Side-chain swaps in an antibody Fv against a Leptomonas DUF306 domain-containing protein

The starting design is an antibody Fv set against strands and loops of a DUF306 domain-containing protein from Leptomonas. Every structure and effect on binding here is computed, not measured.

Target: MSGGPVSLVGQYKLIRVNGKAPETPAPVVLRLEAAPDNANKLRLHVKVANSMNGVVSIEDGKLKGPLMSTRMMGTPAQMTVEHILGSDLMEGVAYTLEDKVLKMTGKTGSLEWAAE

Starting design: VH: QVQLQQSDAELVKPGASVKISCKASGYIFTDYEIHWAKQKPEQGLEWIGYIEPDTGDTKYNEKFKGKATLTADKSSSTAYMQLNSLTSEDSAVYFCKRDPEPHWGQGTTLTVSS VL: DIQMTQSPASLSVSVGETVTITCRASENIKNDLAWYQQKQGKSPQLLVYAAKYLEDGVPSRFSGSGSGTQYSLKINSLQSEDFGSYYCQHLYTPPYTFGGGTRLEIK

Folding the sequences together gives this model.
């Protein structure tokens, strides 16, 4: 059973996209920080090709929230990651955090992140 | 809290150059773009361009190429816009703005007067 | 370049009325549209992003809608603090042009 928002606070390196090693040209690092004045929300930052930022909430075992993004063209591998983060997260992604691996499973794909 | 603090108003003569600063605090400067916009009295906003502080990459509205030069200093978390060859048409309030998750600077008034 | 046509240019209304401001893009901007409020003598502030999502802290009487080339900002039950200027901006492809603005004044 996943803990509350505080247990997810941290920095994470992308280690899998759809079950396979990432093909992004550079490492992708996601940060989750406590949101001020709301214990059930996290501030999320990630740079893939674009900087993506927003506040996500934990609802029924899912992380959910829209991200705002810059508008650069990335490689296909980067765009795949950004689609999951930009589209699937908006609808909600199921998550687990086990053995320092955060797994996000969305409608179109999955991402796995190693806690640092 | 996120803050973009712009440099003070400028009164300058035609033909001069000016450099407007935009100091960021309350967030990681290199995680966001800085955009610049121009607003003349009783007129709308014009987008000038942006800089990505992490890489130094810029994009300009064609109307402002040669007029504006955007730079950033990562060590001071400060973005700059230099405006060259000033004319009275450059008199305006200039804003910096973070993107995504926009917060705007307070504006810098530039008056170009002979 | 994508042109943004914003209407009306000005509007005189009373507290409690409902207001709709529109922006038309010259081509599909895929919901990459922001709405800003600018009070006299102040910088703009974000109200709505991605056409329909309210920025945190913005009152629920504000709403954004639209798709493709047609977008609207609606203010239900207007309050005295809502008077000022409103701008849309597309964020689809550079240059990221603004609409011409709407001045909302007390009737």

Numbering runs sequentially along each chain, not by an antibody scheme. Binder residues carry VH or VL; unlabelled residues are the target's.

VH Asp31 and Tyr32 in CDR-H1 meet the strand residues Arg31, His45, Ser51 and Asn53, while VH Glu52 and Asp54 in CDR-H2 pair with Lys47. CDR-H3 lies along the loop from Met68 to Arg71, with salt bridges from VH Asp99 to Arg71 and VH Glu101 to Arg43. VL Leu46, Tyr49 and Tyr53 cover a patch formed by Pro66, Met68 and Met90, and VL Leu91 and Tyr96 flank Arg71. Each variant is built on, and compared with, the best design so far: the incumbent.

1. Q: With VH Glu52→Trp/VL Tyr49→Phe, would you expect a stronger or weaker binder? A: Much stronger, by prediction. VH position 52 gives up its salt bridge to Lys47, but the broad indole ring lies against Lys47, Thr70 and Met72. VL Phe49, a framework residue, keeps Pro66 and Met68 without the hydroxyl. Nearby, VH Tyr32 gains a hydrogen bond to His45, while VH Asp31 loses its Arg31 salt bridge. Better nonpolar burial is a plausible reason, though the credit cannot be divided. Both swaps carry forward.

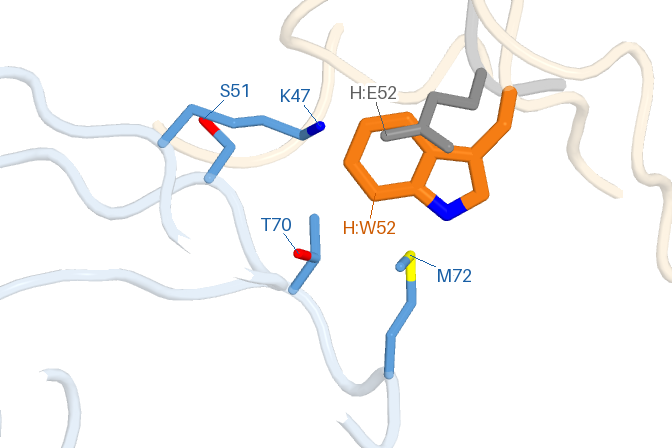
VH Glu52→Trp beside Lys47, Ser51, Thr70 and Met72, with the old side chain gray, the new one orange and target residues blue. Dashes in these pictures mark polar contacts in a single prediction; some don't hold up in repeat predictions, and the text doesn't count them.

2. Q: How would you rate VL Phe49→Tyr/VL Tyr53→Phe for binding? A: Very harmful, the prediction says. The incumbent has both rings on Pro66, with VL Phe49 also against Met68. Moving a hydroxyl from one ring to the other looks modest, yet the variant cannot be placed reliably, so there are no new contacts to explain the drop.

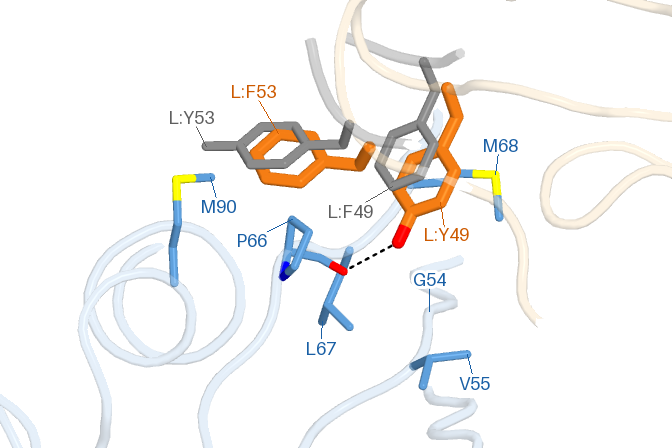
VL Phe49→Tyr/VL Tyr53→Phe near Pro66, Met68 and Met90.

3. Q: Could you say whether VH Glu101→Asp/VL Tyr53→Phe is favourable? A: Yes, it is predicted to be. The shorter acid in CDR-H3 loses the Arg43 salt bridge and a hydrogen bond to Asn53, but stays against Asn53 and Met68. VL Phe53 in CDR-L2 reaches Met90 as well as Pro66, nonpolar partners that may suit a plain ring. This pair joins the incumbent.

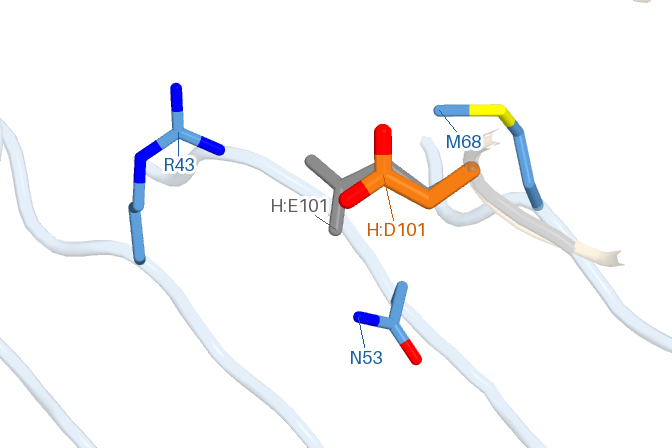
VH Glu101→Asp beside Arg43, Asn53 and Met68.

4. Q: Would VH Asp57→Glu/VL Phe49→Tyr make a stronger or weaker binder? A: A far weaker one, as modelled. Neither acid at VH position 57 in CDR-H2 holds a steady contact. VL Tyr49 still meets Pro66 and Met68, but its neighbours let go: VL Leu46 of Met68, VL Phe53 of Met90, and VL Asp56 of its salt bridge to Lys41. The hydroxyl may be unsettling the surrounding fit.

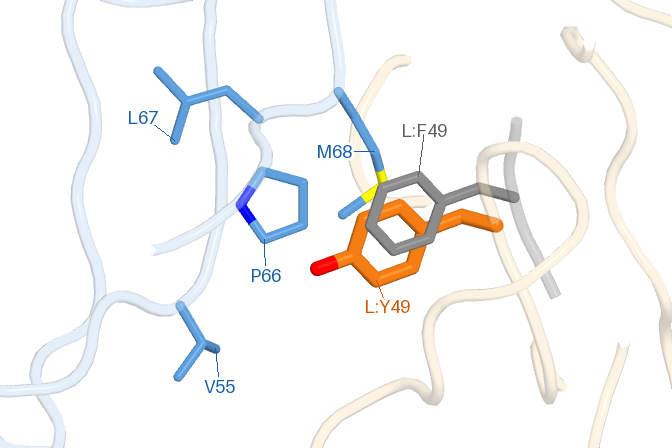
VL Phe49→Tyr beside Val55, Pro66, Leu67 and Met68.

5. Q: What rating would you give VH Trp52→Asp/VH Asp101→Glu/VL Phe49→Tyr/VL Phe53→Asn? A: Very harmful, in the model. Salt bridges return from VH position 52 to Lys47, VH position 101 to Arg43 and VH Asp31 to Arg31. But the indole's cover over Thr70 and Met72 is gone, VL Tyr49 keeps only Met68, and VL Asn53 finds no steady partner. Charge pairs apparently cannot replace that much packing.

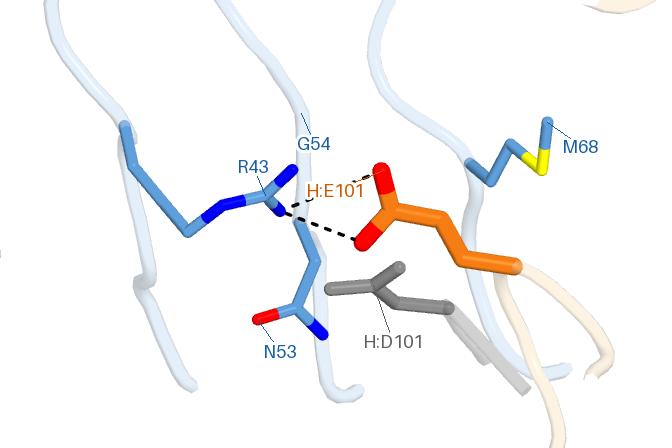
VH Asp101→Glu beside Arg43, Asn53 and Met68.

6. Q: Is VL Phe49→Tyr/VL Thr93→Lys a favourable change? A: No, it is predicted to be strongly unfavourable. VL position 93 in CDR-L3 has no lasting contact before or after. VL Tyr49 stays on Pro66 and Met68, yet the same neighbouring contacts with Met68, Met90 and Lys41 vanish as in variant 4. That repetition casts suspicion on the shared tyrosine.

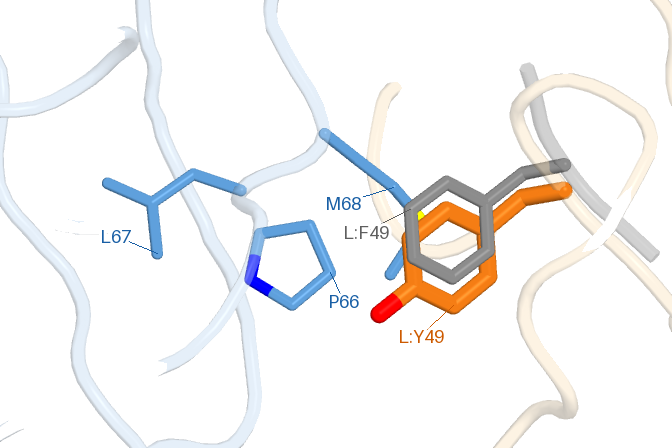
VL Phe49→Tyr beside Pro66, Leu67 and Met68.

7. Q: Do you expect stronger or weaker binding from VH Glu33→His/VH Asp101→Phe/VL Phe49→Tyr/VL Glu55→Asp? A: The prediction is much weaker. VH His33 in CDR-H1 keeps Thr70, VH Phe101 extends to Gly54 and Val55, and VL Tyr49 hydrogen-bonds to the Val55 backbone. VL position 55 remains marginal. Meanwhile VH Trp52 leaves Thr70, VL Leu46 leaves Met68 and VL Phe53 leaves Met90, so the new contacts may come at the expense of the established fit.

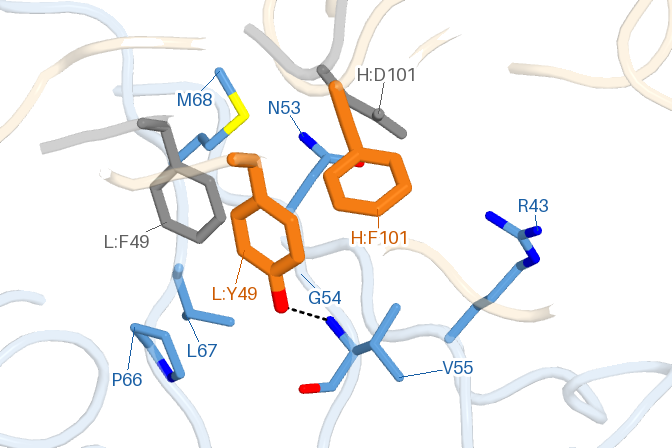
VH Asp101→Phe/VL Phe49→Tyr near Asn53, Gly54, Val55, Pro66 and Met68.

8. Q: How does VL Asp32→Trp/VL Phe49→Ile rate? A: Very harmful, by computation. A bulky ring replaces a CDR-L1 acid with no steady contact, and a branched side chain replaces the flat ring on Pro66 and Met68. The model finds no trustworthy placement, leaving it open whether added bulk or the lost ring matters more.

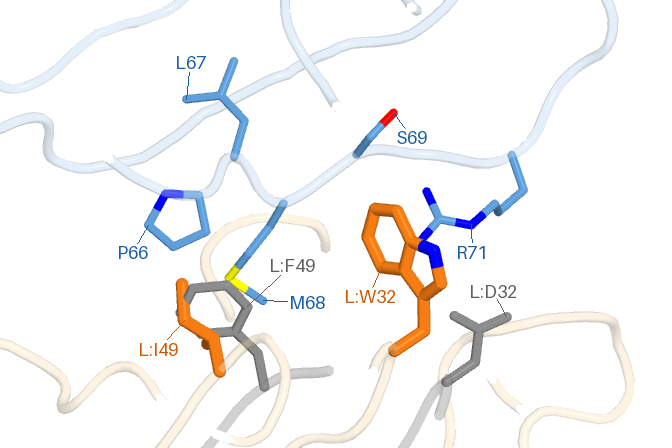
VL Phe49→Ile/VL Asp32→Trp near Pro66, Met68, Ser69 and Arg71.

9. Q: Would you call VH Glu33→Gln/VH Asp101→Pro/VL Phe49→Tyr/VL Tyr92→Asn favourable? A: No, the modelled loss is large. VH Gln33 keeps Thr70, and VL position 92 only brushes Arg71 either way. VH Pro101 loses Met68, VL Tyr49 loses Pro66, and VL Asp56 releases Lys41 and Val55. A new salt bridge from VL Glu55 to Arg43 seemingly cannot make up for this.

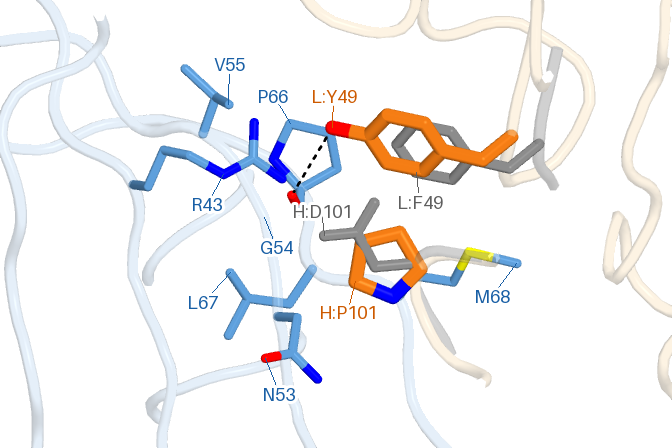
VL Phe49→Tyr/VH Asp101→Pro near Asn53, Val55, Pro66 and Met68.

10. Q: Stronger or weaker with VH Asp31→Ile/VH Tyr32→His/VH Asp101→Leu/VL Asp56→Gln? A: Far weaker, as predicted, and without a dependable pose. In the incumbent, VH Asp31 hydrogen-bonds to His45, VH Tyr32 to His45 and Asn53, VH Asp101 rests on Asn53 and Met68, and VL Asp56 pairs with Lys41. Removing these acids may spoil the match to a basic surface, but no single swap can be blamed.

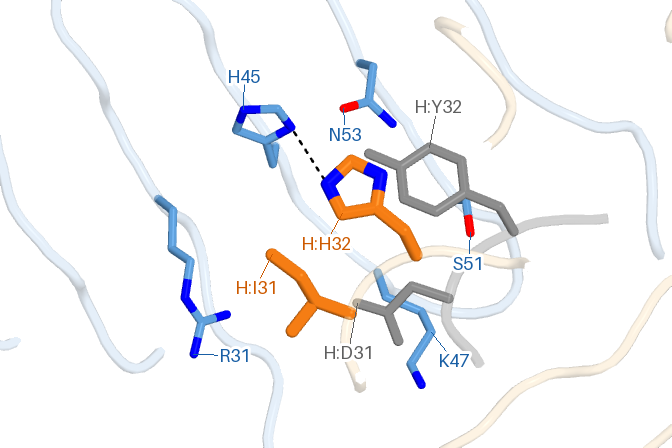
VH Asp31→Ile/VH Tyr32→His near Arg31, His45, Lys47 and Asn53.

11. Q: How would you judge VH Asp31→Lys/VL Phe49→Asp? A: Very harmful, according to the prediction. The binding position becomes uncertain, so any reason is inferred from the incumbent. Lysine would bring positive charge next to Arg31 and Lys47, and aspartate would put a charge where a ring covers nonpolar Pro66 and Met68.

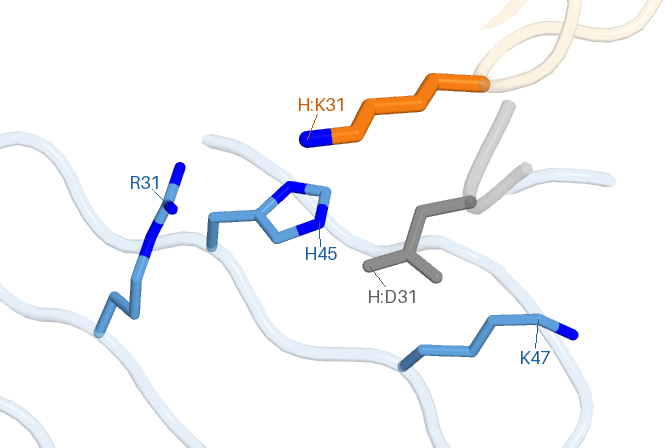
VH Asp31→Lys beside Arg31, His45 and Lys47.

12. Q: Does VH Ile28→Phe/VL Phe49→Trp favour binding? A: No, predicted binding is weaker. VH Phe28 in CDR-H1 lies against Arg31, as the isoleucine does, and VL Trp49 adds Leu67 to Pro66 and Met68. VH Asp31 even regains its Arg31 salt bridge. These contacts do not explain the decline.

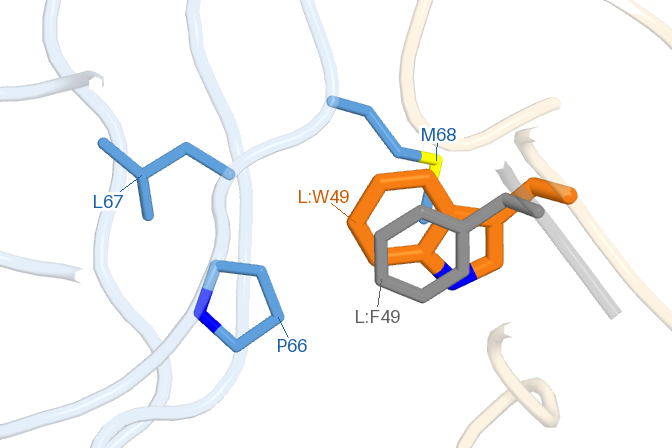
VL Phe49→Trp beside Pro66, Leu67 and Met68.

13. Q: Would you expect VH Asp31→His/VH Asp99→Ser to strengthen or weaken binding? A: It weakens it, in the model. VH His31 preserves the contacts with His45, Lys47 and Ser51, and VH position 99 just grazes Thr70 in both designs. The losses lie elsewhere: VL Phe53 leaves Met90, and the VL Leu91 backbone loses its hydrogen bond to Arg71. Shedding negative charge near basic residues may contribute.

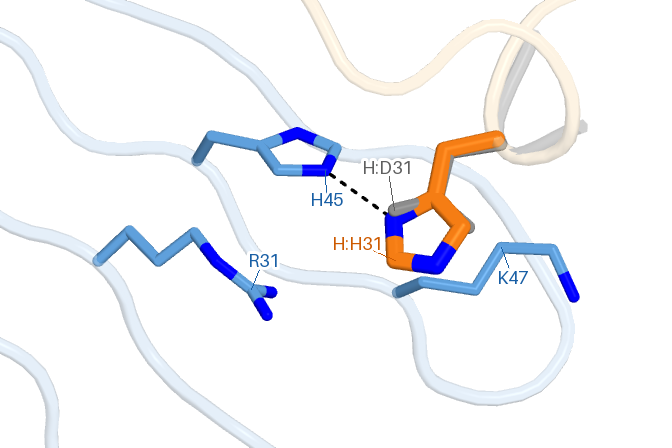
VH Asp31→His beside Arg31, His45 and Lys47.

14. Q: What is your rating for VH Tyr32→Glu/VH Glu33→Asp/VH Asp101→Tyr/VL Tyr92→Trp? A: Very harmful, as computed. VH Glu32 still hydrogen-bonds to His45 and Asn53 but lacks the ring's packing, and the shorter VH Asp33 loses Thr70. VH Tyr101 keeps Asn53 and Met68, and VL Trp92 settles against Arg71. However, hydrogen bonds from VH Asp31 to His45 and VL Leu91 to Arg71 disappear, and VH Trp52 leaves Thr70, suggesting a broadly looser fit.

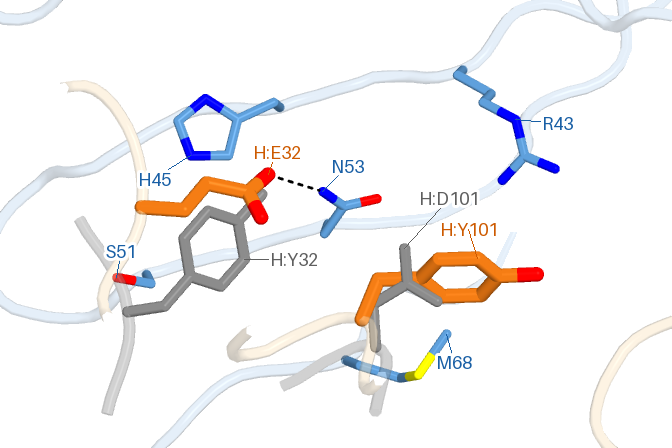
VH Asp101→Tyr/VH Tyr32→Glu near His45, Ser51, Asn53 and Met68.

15. Q: Can you say whether VH Asp31→Arg/VH Tyr32→Pro/VL Asp32→Gln/VL Phe53→Thr is favourable? A: It is predicted to be highly unfavourable, and no pose is convincing. Arginine would face Arg31 and Lys47, proline cannot supply the tyrosine's hydrogen bonds, and threonine offers less cover for Pro66 and Met90. Any of these could matter; VL Asp32 has no steady contact to lose.

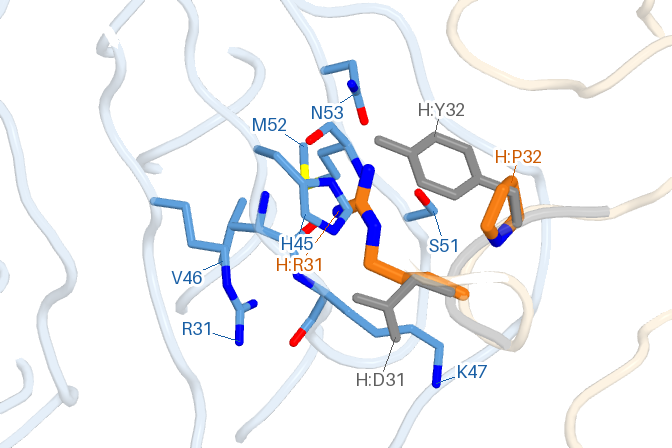
VH Asp31→Arg/VH Tyr32→Pro, with the variant laid onto the earlier design's pose, near Arg31, His45, Lys47 and Asn53.

16. Q: Is the binder stronger or weaker after VH Asp31→Ser/VH Glu33→Thr/VL Phe49→Tyr/VL Glu55→Gln? A: Much weaker, the model suggests. The swaps remove the acid at His45, shorten the side chain on Thr70, restore the suspect hydroxyl and neutralize a residue that skims Met68. With the pose unresolved, their effects cannot be separated.

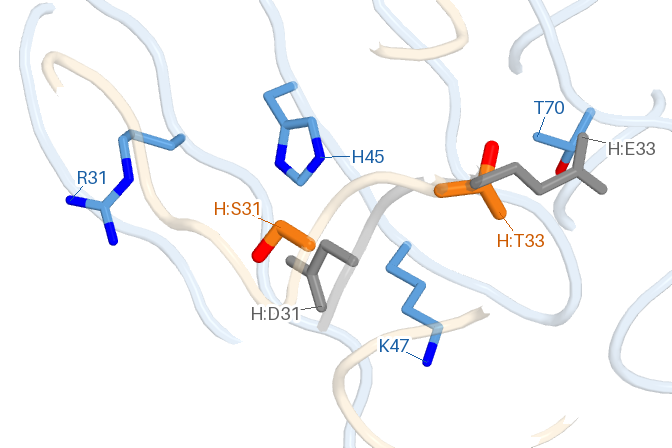
VH Asp31→Ser/VH Glu33→Thr near Arg31, His45, Lys47 and Thr70.

17. Q: How would you rate VH Glu33→Gln/VH Asp57→Glu/VL Glu55→Lys/VL Thr93→Lys? A: Beneficial, by prediction. VH Gln33 keeps Thr70, VH Glu57 brushes Met72, VL Lys55 still only skims Met68, and VL Lys93 has no steady partner. VL Leu46 loses Met68, but VH Asp31 regains its Arg31 salt bridge and VH Asp101 hydrogen-bonds to Asn53, so the gain may be indirect. All four swaps carry forward. Their presence here of VH Glu57 and VL Lys93 further implicates VL Tyr49 in variants 4 and 6.

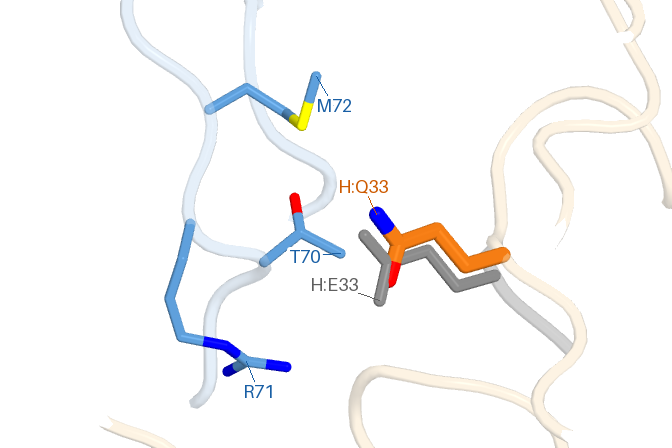
VH Glu33→Gln beside Thr70, Arg71 and Met72.

Variant 17 is the best overall, combining its swaps with those of variants 1 and 3. It is predicted to bind far better than the start, with a confidently modelled interface.

Final design: VH: QVQLQQSDAELVKPGASVKISCKASGYIFTDYQIHWAKQKPEQGLEWIGYIWPDTGETKYNEKFKGKATLTADKSSSTAYMQLNSLTSEDSAVYFCKRDPDPHWGQGTTLTVSS VL: DIQMTQSPASLSVSVGETVTITCRASENIKNDLAWYQQKQGKSPQLLVFAAKFLKDGVPSRFSGSGSGTQYSLKINSLQSEDFGSYYCQHLYKPPYTFGGGTRLEIK

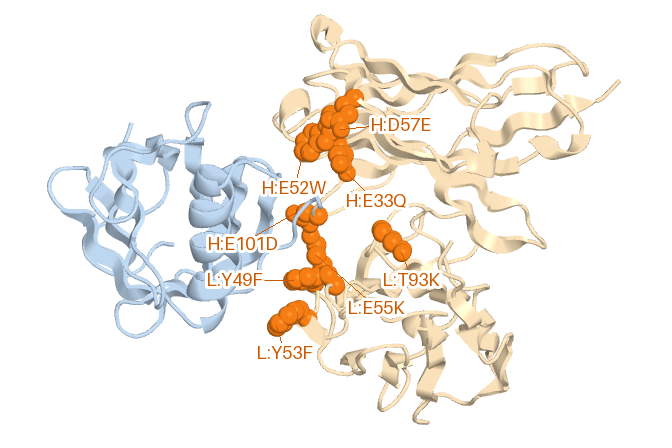
The whole final complex, with the target pale blue, the binder pale orange and side chains that differ from the start as orange spheres.

What does this target want? Although no swap is tested alone, the predictions favor plain aromatic rings on its nonpolar patches: VL Phe49 on Pro66 and Met68, VL Phe53 on Pro66 and Met90, and VH Trp52 across Lys47, Thr70 and Met72. On the strands, they favor an acid at VH position 31, tyrosine at VH position 32 to both cover and hydrogen-bond His45 and Asn53, and a short acid at VH position 101. Glutamine or glutamate at VH position 33 maintains contact with Thr70. The best design also retains VL Asp56 at Lys41, VH Pro100 along the target loop, and VH Asp99, VL Leu91 and VL Tyr96 around Arg71.

The predictions disfavor replacing VL Phe49, even with tyrosine, putting positive charge at VH position 31, and trading aromatic packing for salt bridges. They also give no support to added bulk at VH position 101, where new contacts come with losses elsewhere.